# Computational notebook: a nanobody against a lipocalin-like protein

The target is the lipocalin-like domain-containing protein from *Acinetobacter nectaris*; the sequence shown may be one domain of it.

Target sequence: MKLYRTIILLSCSIPLIACAQTNSILKGQENFIGHWKAPHSEIVVDRNGTFKYSSAYQTENKTANTFEQSSSQSNISAPISQINNQKIQVGTGDFSTTFNVNKPPYQQNGAWHMTINSENYSK

Starting nanobody: QVQLVETGGGLVQPGGSLRLSCTASGFTFSIFVMTWYRQAPGKQRELVAVISSDGGSTNYTDSVRGRFTISRDNTKNMVYLQMNSLKPEDTAVYYCNVLFSSSWGQGTQVTVSS

Predicted structure:
Amino acid sequence: MKLYRTIILLSCSIPLIACAQTNSILKGQENFIGHWKAPHSEIVVDRNGTFKYSSAYQTENKTANTFEQSSSQSNISAPISQINNQKIQVGTGDFSTTFNVNKPPYQQNGAWHMTINSENYSK
Amino acid sequence: QVQLVETGGGLVQPGGSLRLSCTASGFTFSIFVMTWYRQAPGKQRELVAVISSDGGSTNYTDSVRGRFTISRDNTKNMVYLQMNSLKPEDTAVYYCNVLFSSSWGQGTQVTVSS
Repeated sequence: MKLYRTIILLSCSIPLIACAQTNSILKGQENFIGHWKAPHSEIVVDRNGTFKYSSAYQTENKTANTFEQSSSQSNISAPISQINNQKIQVGTGDFSTTFNVNKPPYQQNGAWHMTINSENYSK
Repeated sequence: QVQLVETGGGLVQPGGSLRLSCTASGFTFSIFVMTWYRQAPGKQRELVAVISSDGGSTNYTDSVRGRFTISRDNTKNMVYLQMNSLKPEDTAVYYCNVLFSSSWGQGTQVTVSS
């Protein structure tokens, strides 16, 4: 039995490649696409043009009576309205949220990095 | 922890006033657009007011325009809703939130009745 016949059957014309089309908002900014992790937050830039941001902070709260430790999470998900080497914006007009790009995506030692709102991300 | 804690609700007569407060902690408050929503019994949650990250722009649903005022203090991580000329139809649980977030706090009950 030739391995070639098995490969042909597994590779037959599933149109999943068409589902990988990149939203035009990301033209020239494809290096932003992916799931990015930082110590206190995560960013997802989806090929479909959706931006997701979640943050999780551990805090220790000291009151007159107790030490408290807490963790917290903020989650947003919205279509990207603008993305370039200076900012990622979601929403439009006066009610947009802007994430500042300090360092746009770059490769170092086979890994990708960026700095958004002074937080370092890798993927 | 990110907490959005709503306070200032209560029972008030028609024509009265309340000021709701929202205290935020555990995130960079000043970059986010903030909102107030409300949910009356048996109804879907609805947007009431929105304020830009720097506080320079606001908008309101039509039923509260001219009666309610959203404001923020980024130095204190606070959002406010000043509610004047209250009507029975303003009765609801009020929630503050970050725009585009689906995570909700407990809210604060506002009841307007004679």

Every structure and binding effect below was computed by a model, with none measured in the laboratory. Residues are numbered sequentially along each chain as shown.

## Phe27 to Ser with Leu99 to Lys

This candidate carried two substitutions, Phe27 to Ser in CDR1 and Leu99 to Lys in CDR3. Phe27 only grazed the target's Ser55 and Ser74, and Leu99 made similarly slight contact with the target's Ile76 and Phe95.

The predicted effect was positive, and both substitutions entered the working design. Lys99 now lay against the target's Phe95 and its side chain hydrogen-bonded to that residue's backbone, while Ser27 had no steady partner. The binder's Phe32 lost its contact with the target's Thr97. A likely contributor is the new hydrogen bond, which leucine could not make, but the pair was not separated.

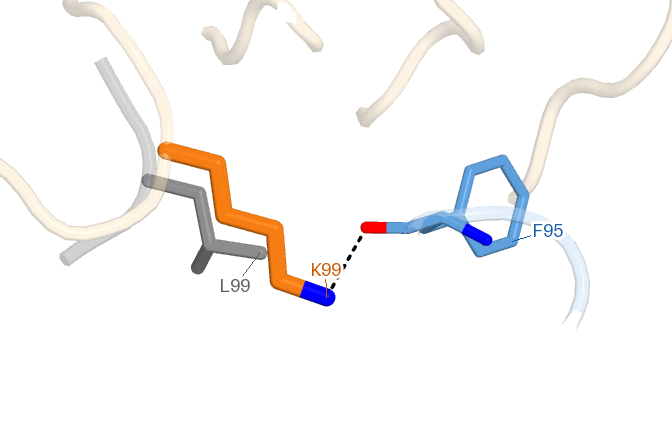
Close-up of Leu99 to Lys, with the old side chain in gray, the new one in orange and the target's Phe95 in blue. Only one of the repeated predictions is pictured each time, with dashes for its possible hydrogen bonds; the description keeps to bonds found in a majority of the models.

## Val98 to Leu with Ser101 to Gln

Two CDR3 positions changed together: Val98 to Leu and Ser101 to Gln. Val98 rested on the target's Ile76, and the Ser101 side chain hydrogen-bonded to the backbone of the target's Asn75.

This pair was computed to be strongly unfavorable, so the working design stayed as it was. Leu98 still met Ile76, but Gln101 merely lay against Asn75, without the hydrogen bond. Glutamine is polar too, so its greater length is the probable difficulty, though Leu98 may share the blame.

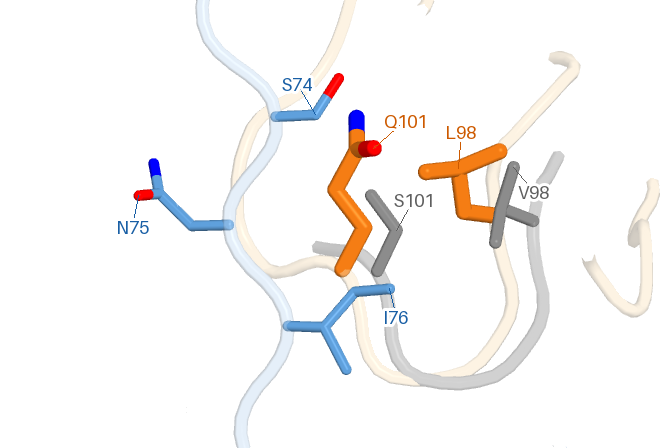
Close-up of Val98 to Leu and Ser101 to Gln, with the target's Ser74, Asn75 and Ile76.

## Thr58 to Leu

Here a single CDR2 residue was replaced, Thr58 to Leu. Thr58 sat at the edge of the interface, with only marginal contact to the target's Phe95.

The predicted effect was neutral, and the substitution was not carried forward. Leu58 touched Phe95 as lightly as threonine had. A greasier side chain probably matters little where so little of it meets the target.

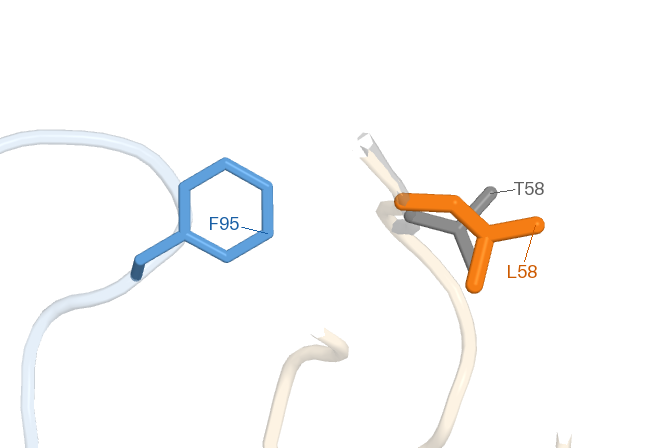
Close-up of Thr58 to Leu, with the target's Phe95.

## Val50 to Ile with Phe100 to Lys

This candidate combined Val50 to Ile in CDR2 with Phe100 to Lys in CDR3. Val50 rested on the target's Phe95. Phe100 paired with the target's Ser77 backbone to backbone, and its ring lay against the target's Ala78, Val90 and Gly91.

The model computed a large unfavorable effect, and the working design was unchanged. No reliable placement emerged for this candidate, so its new contacts cannot be described. A charged lysine is a poor replacement for an aromatic ring among apolar neighbors, which may explain much of the loss; the part played by Ile50 is unknown.

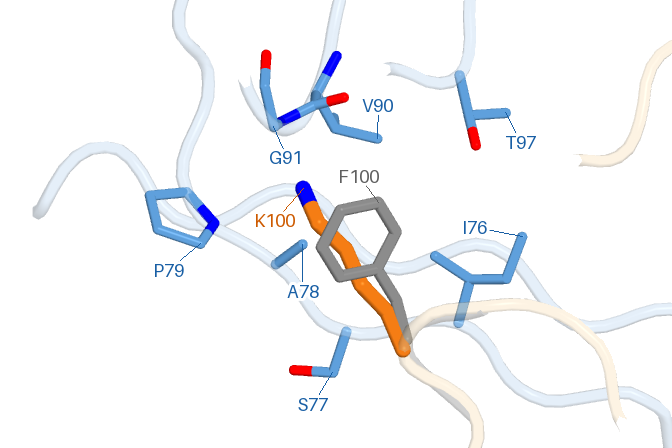
Close-up of Phe100 to Lys, laid onto the earlier design's pose, with the target's Ile76, Ser77, Ala78, Pro79, Val90, Gly91 and Thr97.

## Lys99 to Pro

Lys99 in CDR3, introduced earlier, was replaced by Pro. The lysine both lay against the target's Phe95 and hydrogen-bonded to its backbone.

On its own, this substitution had a strongly negative predicted effect and was dropped. Pro99 kept contact with Phe95 but lost the hydrogen bond. Around it, the binder's Thr35 and Leu47 moved onto Phe95 and Val50 onto the target's Asp94, while Ser52 left Phe95 and Ser57 left both residues. Proline has no side-chain group for hydrogen bonding, a likely part of the cost.

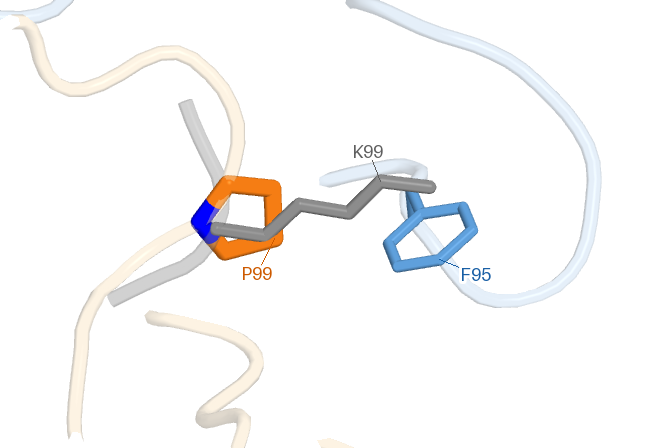
Close-up of Lys99 to Pro, with the target's Phe95.

## Thr28 to Trp

The substitution was Thr28 to Trp, in CDR1. Thr28 made only slight contact with the target's Tyr53.

The predicted effect was negligible, and threonine stayed in the working design. This was despite a broader footprint: Trp28 reached the target's Tyr53, Phe99 and Asn117, and the binder's Phe100 also met Ile76. The contacts do not explain why these additions brought no predicted gain.

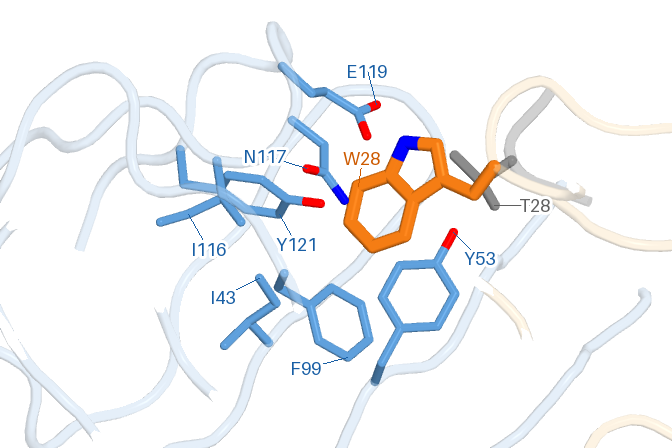
Close-up of Thr28 to Trp, with the target's Ile43, Tyr53, Phe99, Ile116, Asn117, Glu119 and Tyr121.

## Phe32 to Tyr with Phe100 to Leu

Two phenylalanines were replaced at once: Phe32 to Tyr in CDR1 and Phe100 to Leu in CDR3. Phe32 lay against the target's Tyr53 and Ile76; Phe100 held its backbone pairing with Ser77 and its contacts with Ala78, Val90 and Gly91.

Computed to be highly unfavorable, the pair was rejected. The model could not place this interface with confidence, leaving the new contacts unknown. Leucine is apolar but lacks an aromatic ring, so lost ring contact at position 100 is one possible reason; Tyr32 cannot be cleared.

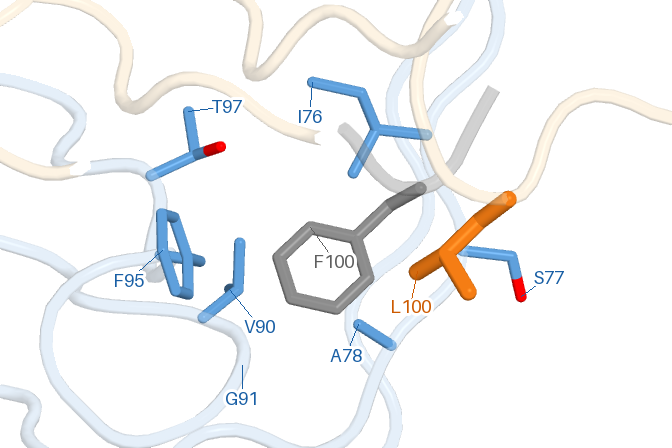
Close-up of Phe100 to Leu, with the target's Ile76, Ser77, Ala78, Val90, Gly91, Phe95 and Thr97.

## Ile31 to Arg with Val33 to Leu

Both substitutions fell in CDR1, Ile31 to Arg and Val33 to Leu. Ile31 covered the target's Phe99, and Val33 rested on the target's Phe95.

A large negative effect was predicted, and neither substitution was kept. How the altered loop would sit remained unresolved. Arginine brings charge to a spot where isoleucine met an aromatic ring, a plausible source of trouble, but Leu33 changed at the same time.

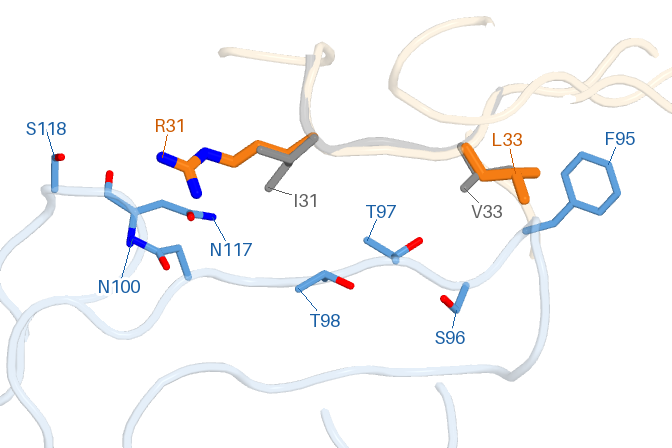
Close-up of Ile31 to Arg and Val33 to Leu, laid onto the earlier design's pose, with the target's Phe95, Ser96, Thr97, Thr98, Asn100, Asn117 and Ser118.

## Phe100 to Tyr with Ser101 to Ile

Neighboring CDR3 residues changed here, Phe100 to Tyr and Ser101 to Ile. Phe100 paired with Ser77 and covered Ala78, Val90 and Gly91, while the Ser101 side chain hydrogen-bonded to the backbone of Asn75.

The outcome was again computed to be strongly unfavorable, and the working design stood. The prediction gave no dependable view of the new contacts. Isoleucine's side chain cannot form hydrogen bonds, so the link to Asn75 could not be kept in that form; whether Tyr100 also did harm is unresolved.

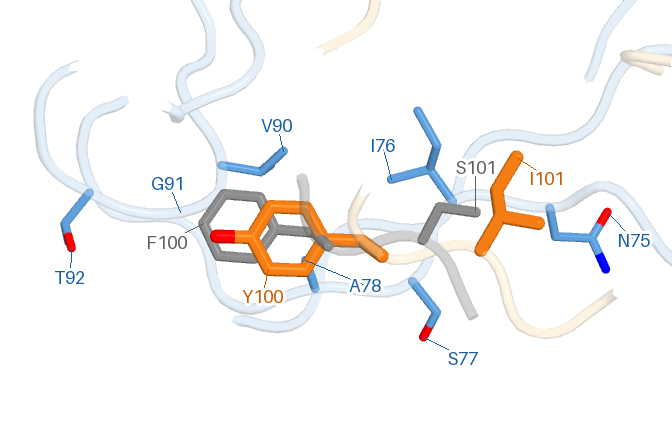
Close-up of Phe100 to Tyr and Ser101 to Ile, with the target's Asn75, Ile76, Ser77, Ala78, Val90, Gly91 and Thr92.

## Val33 to Leu with Lys99 to Leu

This candidate paired Val33 to Leu in CDR1 with Lys99 to Leu in CDR3, the latter restoring the starting residue. Both old side chains lay against the target's Phe95, and Lys99 also hydrogen-bonded to its backbone.

The predicted effect was strongly negative, so Val33 and Lys99 remained. With no trustworthy placement, the fate of the Phe95 contacts is unknown. Leucine cannot replace lysine's side-chain hydrogen bond, which probably contributed, although Leu33 may have mattered as well.

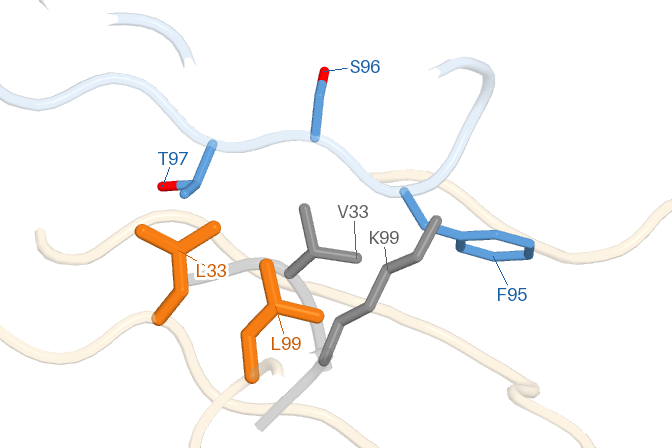
Close-up of Val33 to Leu and Lys99 to Leu, with the target's Phe95, Ser96 and Thr97.

## Ser52 to Asp with Ser103 to Thr

Ser52 to Asp in CDR2 was combined with Ser103 to Thr in CDR3. Ser52 lay against the target's Phe95; Ser103 only brushed the target's Gln73 and Asn75.

This candidate was computed to be unfavorable, by a plain rather than a large margin, and was set aside. Asp52 still touched Phe95 and Thr103 still grazed Gln73, but the binder's Ser57 lost its contact with the target's Asp94. Repulsion between two nearby negative charges, Asp52 and Asp94, is a reasonable suspicion.

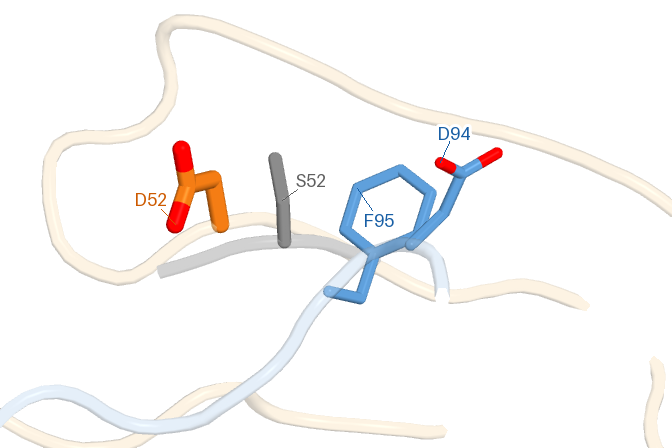
Close-up of Ser52 to Asp, with the target's Asp94 and Phe95.

## Thr28 to Ile

CDR1 position 28 was changed again, this time from Thr to Ile. The threonine still made only slight contact with the target's Tyr53.

The predicted effect was positive, and Ile28 joined Ser27 and Lys99 in the working design. It lay against the target's Tyr53 and Asn117. Added apolar contact with the tyrosine probably helped, but the contacts do not show why isoleucine fared better than the larger tryptophan.

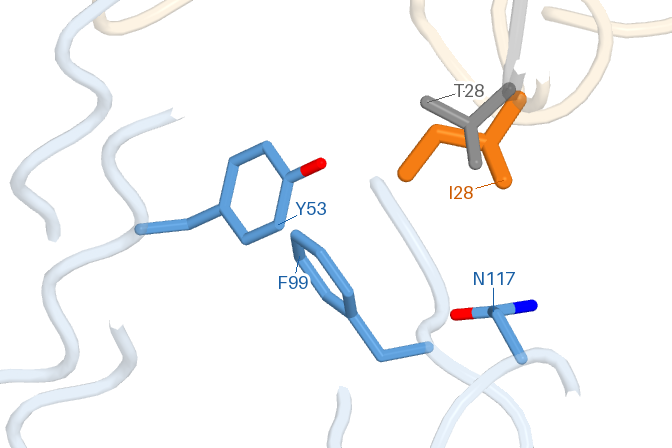
Close-up of Thr28 to Ile, with the target's Tyr53, Phe99 and Asn117.

## Ser27 to Gly with Ser101 to Gly

Two serines became glycine, Ser27 in CDR1 and Ser101 in CDR3. Ser27 had no steady target contact, whereas the Ser101 side chain hydrogen-bonded to the backbone of Asn75.

The model predicted a large unfavorable effect, and both serines stayed. Gly101 only skimmed Asn75, and Gly27 lightly met the target's Ser55 and Tyr57. Ile28 lost Tyr53, although Ser57 gained a hydrogen bond to Asp94. Glycine has no side chain with which to hold Asn75, the likeliest weakness, but the two changes were not tested apart.

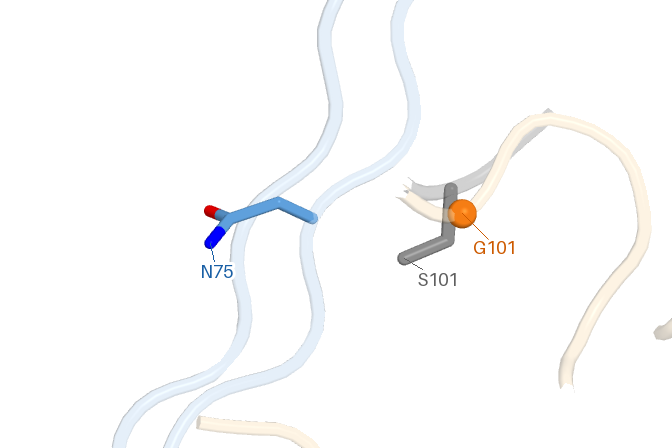
Close-up of Ser101 to Gly, with the target's Asn75.

## Gly26 to Met with Thr58 to Leu

This candidate joined Gly26 to Met in CDR1 with Thr58 to Leu in CDR2. Gly26 had no steady target contact, and Thr58 only grazed the target's Phe95.

Together they were computed to be favorable, and both entered the working design. The backbones of Met26 and Ser27 now hydrogen-bonded to the target's Tyr57, while Leu58 touched Phe95 no more than before. Since Leu58 alone had been neutral in an earlier background, Met26 is the likelier source of the gain. Its new bond comes from the backbone, however, so the contacts do not show what the methionine side chain adds.

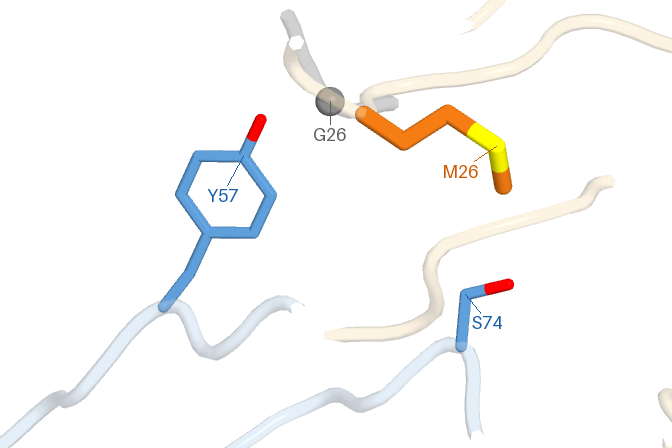
Close-up of Gly26 to Met, with the target's Tyr57 and Ser74.

## Phe100 to Ile with Ser101 to Lys

The adjoining CDR3 residues changed together once more, Phe100 to Ile and Ser101 to Lys. Phe100 still paired with Ser77 and covered Ala78, Val90 and Gly91; Ser101 still held the backbone of Asn75.

A strongly negative effect was predicted, and the working design was retained. The new arrangement could not be modelled with confidence. Isoleucine is apolar but not aromatic, and may fill the space of the lost ring poorly; Lys101 is an equally open suspect.

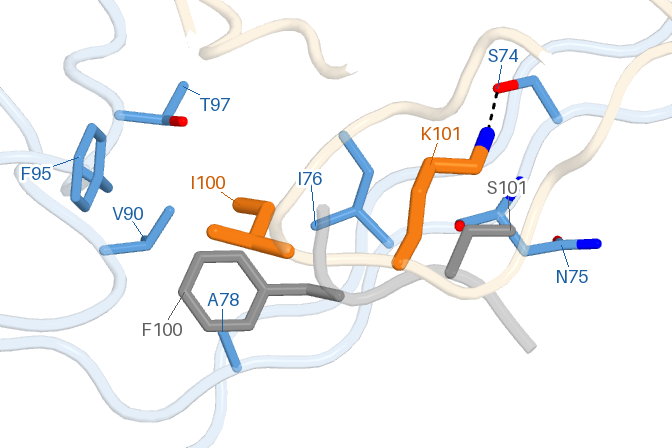
Close-up of Phe100 to Ile and Ser101 to Lys, with the target's Ser74, Asn75, Ile76, Ala78, Val90, Phe95 and Thr97.

## Phe100 to Asp with Ser101 to Gly

In this candidate Phe100 became Asp and Ser101 became Gly. The old residues supplied the same backbone pairing with Ser77, apolar contacts and hydrogen bond to Asn75.

The pair was computed to be highly unfavorable and was discarded. Asp100 kept the pairing with Ser77 and touched Ala78, but no longer reached Val90 or Gly91. Gly101 only skimmed Asn75 and Ile76, Val98 lost Ile76, and Ser27 lost its bond to Tyr57. A small, charged side chain is a poor stand-in for phenylalanine here, so backbone pairing alone was apparently not enough.

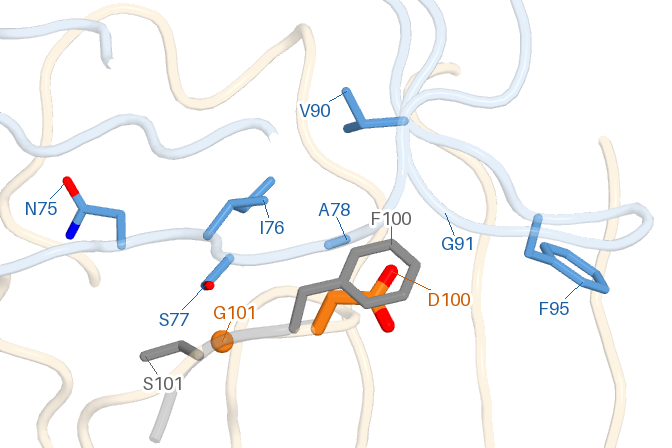
Close-up of Phe100 to Asp and Ser101 to Gly, with the target's Asn75, Ile76, Ser77, Ala78, Val90, Gly91 and Phe95.

## Ser103 to Phe

The substitution was Ser103 to Phe, near the end of CDR3. Ser103 made only slight contact with the target's Asn75.

No meaningful change was predicted, and serine stayed. Phe103 lay more fully against Asn75, but the binder's Gln3 lost its contact with the target's Ser72 and Ser27 lost its backbone bond to Tyr57. The gain and the losses may have offset each other.

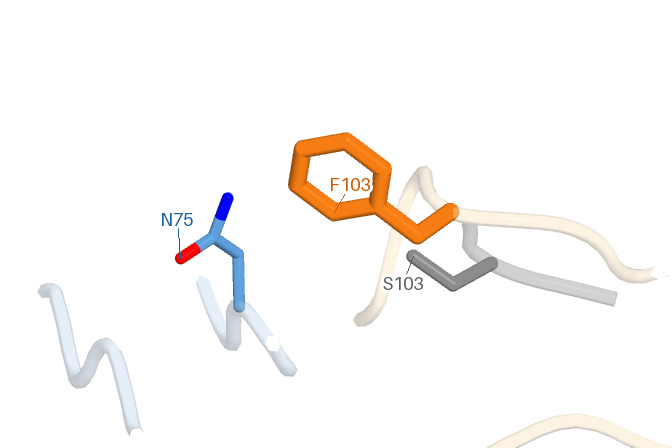
Close-up of Ser103 to Phe, with the target's Asn75.

## The final design

The best design carried Gly26 to Met, Phe27 to Ser, Thr28 to Ile, Thr58 to Leu and Leu99 to Lys. Its computed improvement over the starting nanobody was large, and its interface was predicted with confidence.

Final nanobody: QVQLVETGGGLVQPGGSLRLSCTASMSIFSIFVMTWYRQAPGKQRELVAVISSDGGSLNYTDSVRGRFTISRDNTKNMVYLQMNSLKPEDTAVYYCNVKFSSSWGQGTQVTVSS

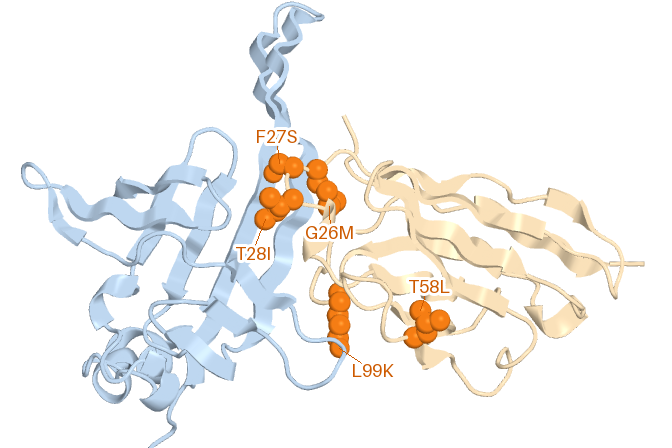
The whole final complex, with the target in pale blue, the binder in pale orange and the side chains that differ from the start as orange spheres.

## What this target wants from a binder

The predictions favor a CDR3 that pairs with the target's strand at Ser77 and places an aromatic, apolar side chain against Ala78, Val90 and Gly91. Phe100 did this; Lys, Leu, Tyr, Ile and Asp all appeared in strongly unfavorable candidates, though always beside a second change. Next to it, position 101 seems to need a small side chain that can hydrogen-bond to the backbone of Asn75. Gln, Ile, Gly and Lys all coincided with large losses, again never alone.

The target's Phe95 is a shared anchor for Val33, Val50, Ser52, Ser57, Asn59 and Lys99. At position 99, a side chain that can both cover Phe95 and hydrogen-bond to its backbone is favored; proline alone was strongly unfavorable. Keeping Val33 and Val50 is the cautious choice, since their larger replacements were tested only in combinations that failed in the predictions. Added negative charge near Asp94 is best avoided.

In CDR1, a mid-sized apolar residue at position 28 suits Tyr53 and Asn117, and more bulk brought no predicted gain. Ile31 and Phe32 are best left apolar, on weaker evidence. Met26 probably helps through backbone bonding to Tyr57. Positions 58 and 103 are tolerant edges, where new side chains alone changed little. The framework contacts of Gln1, Val2 and Gln3 with the target were never tested by substitution, so their importance remains open.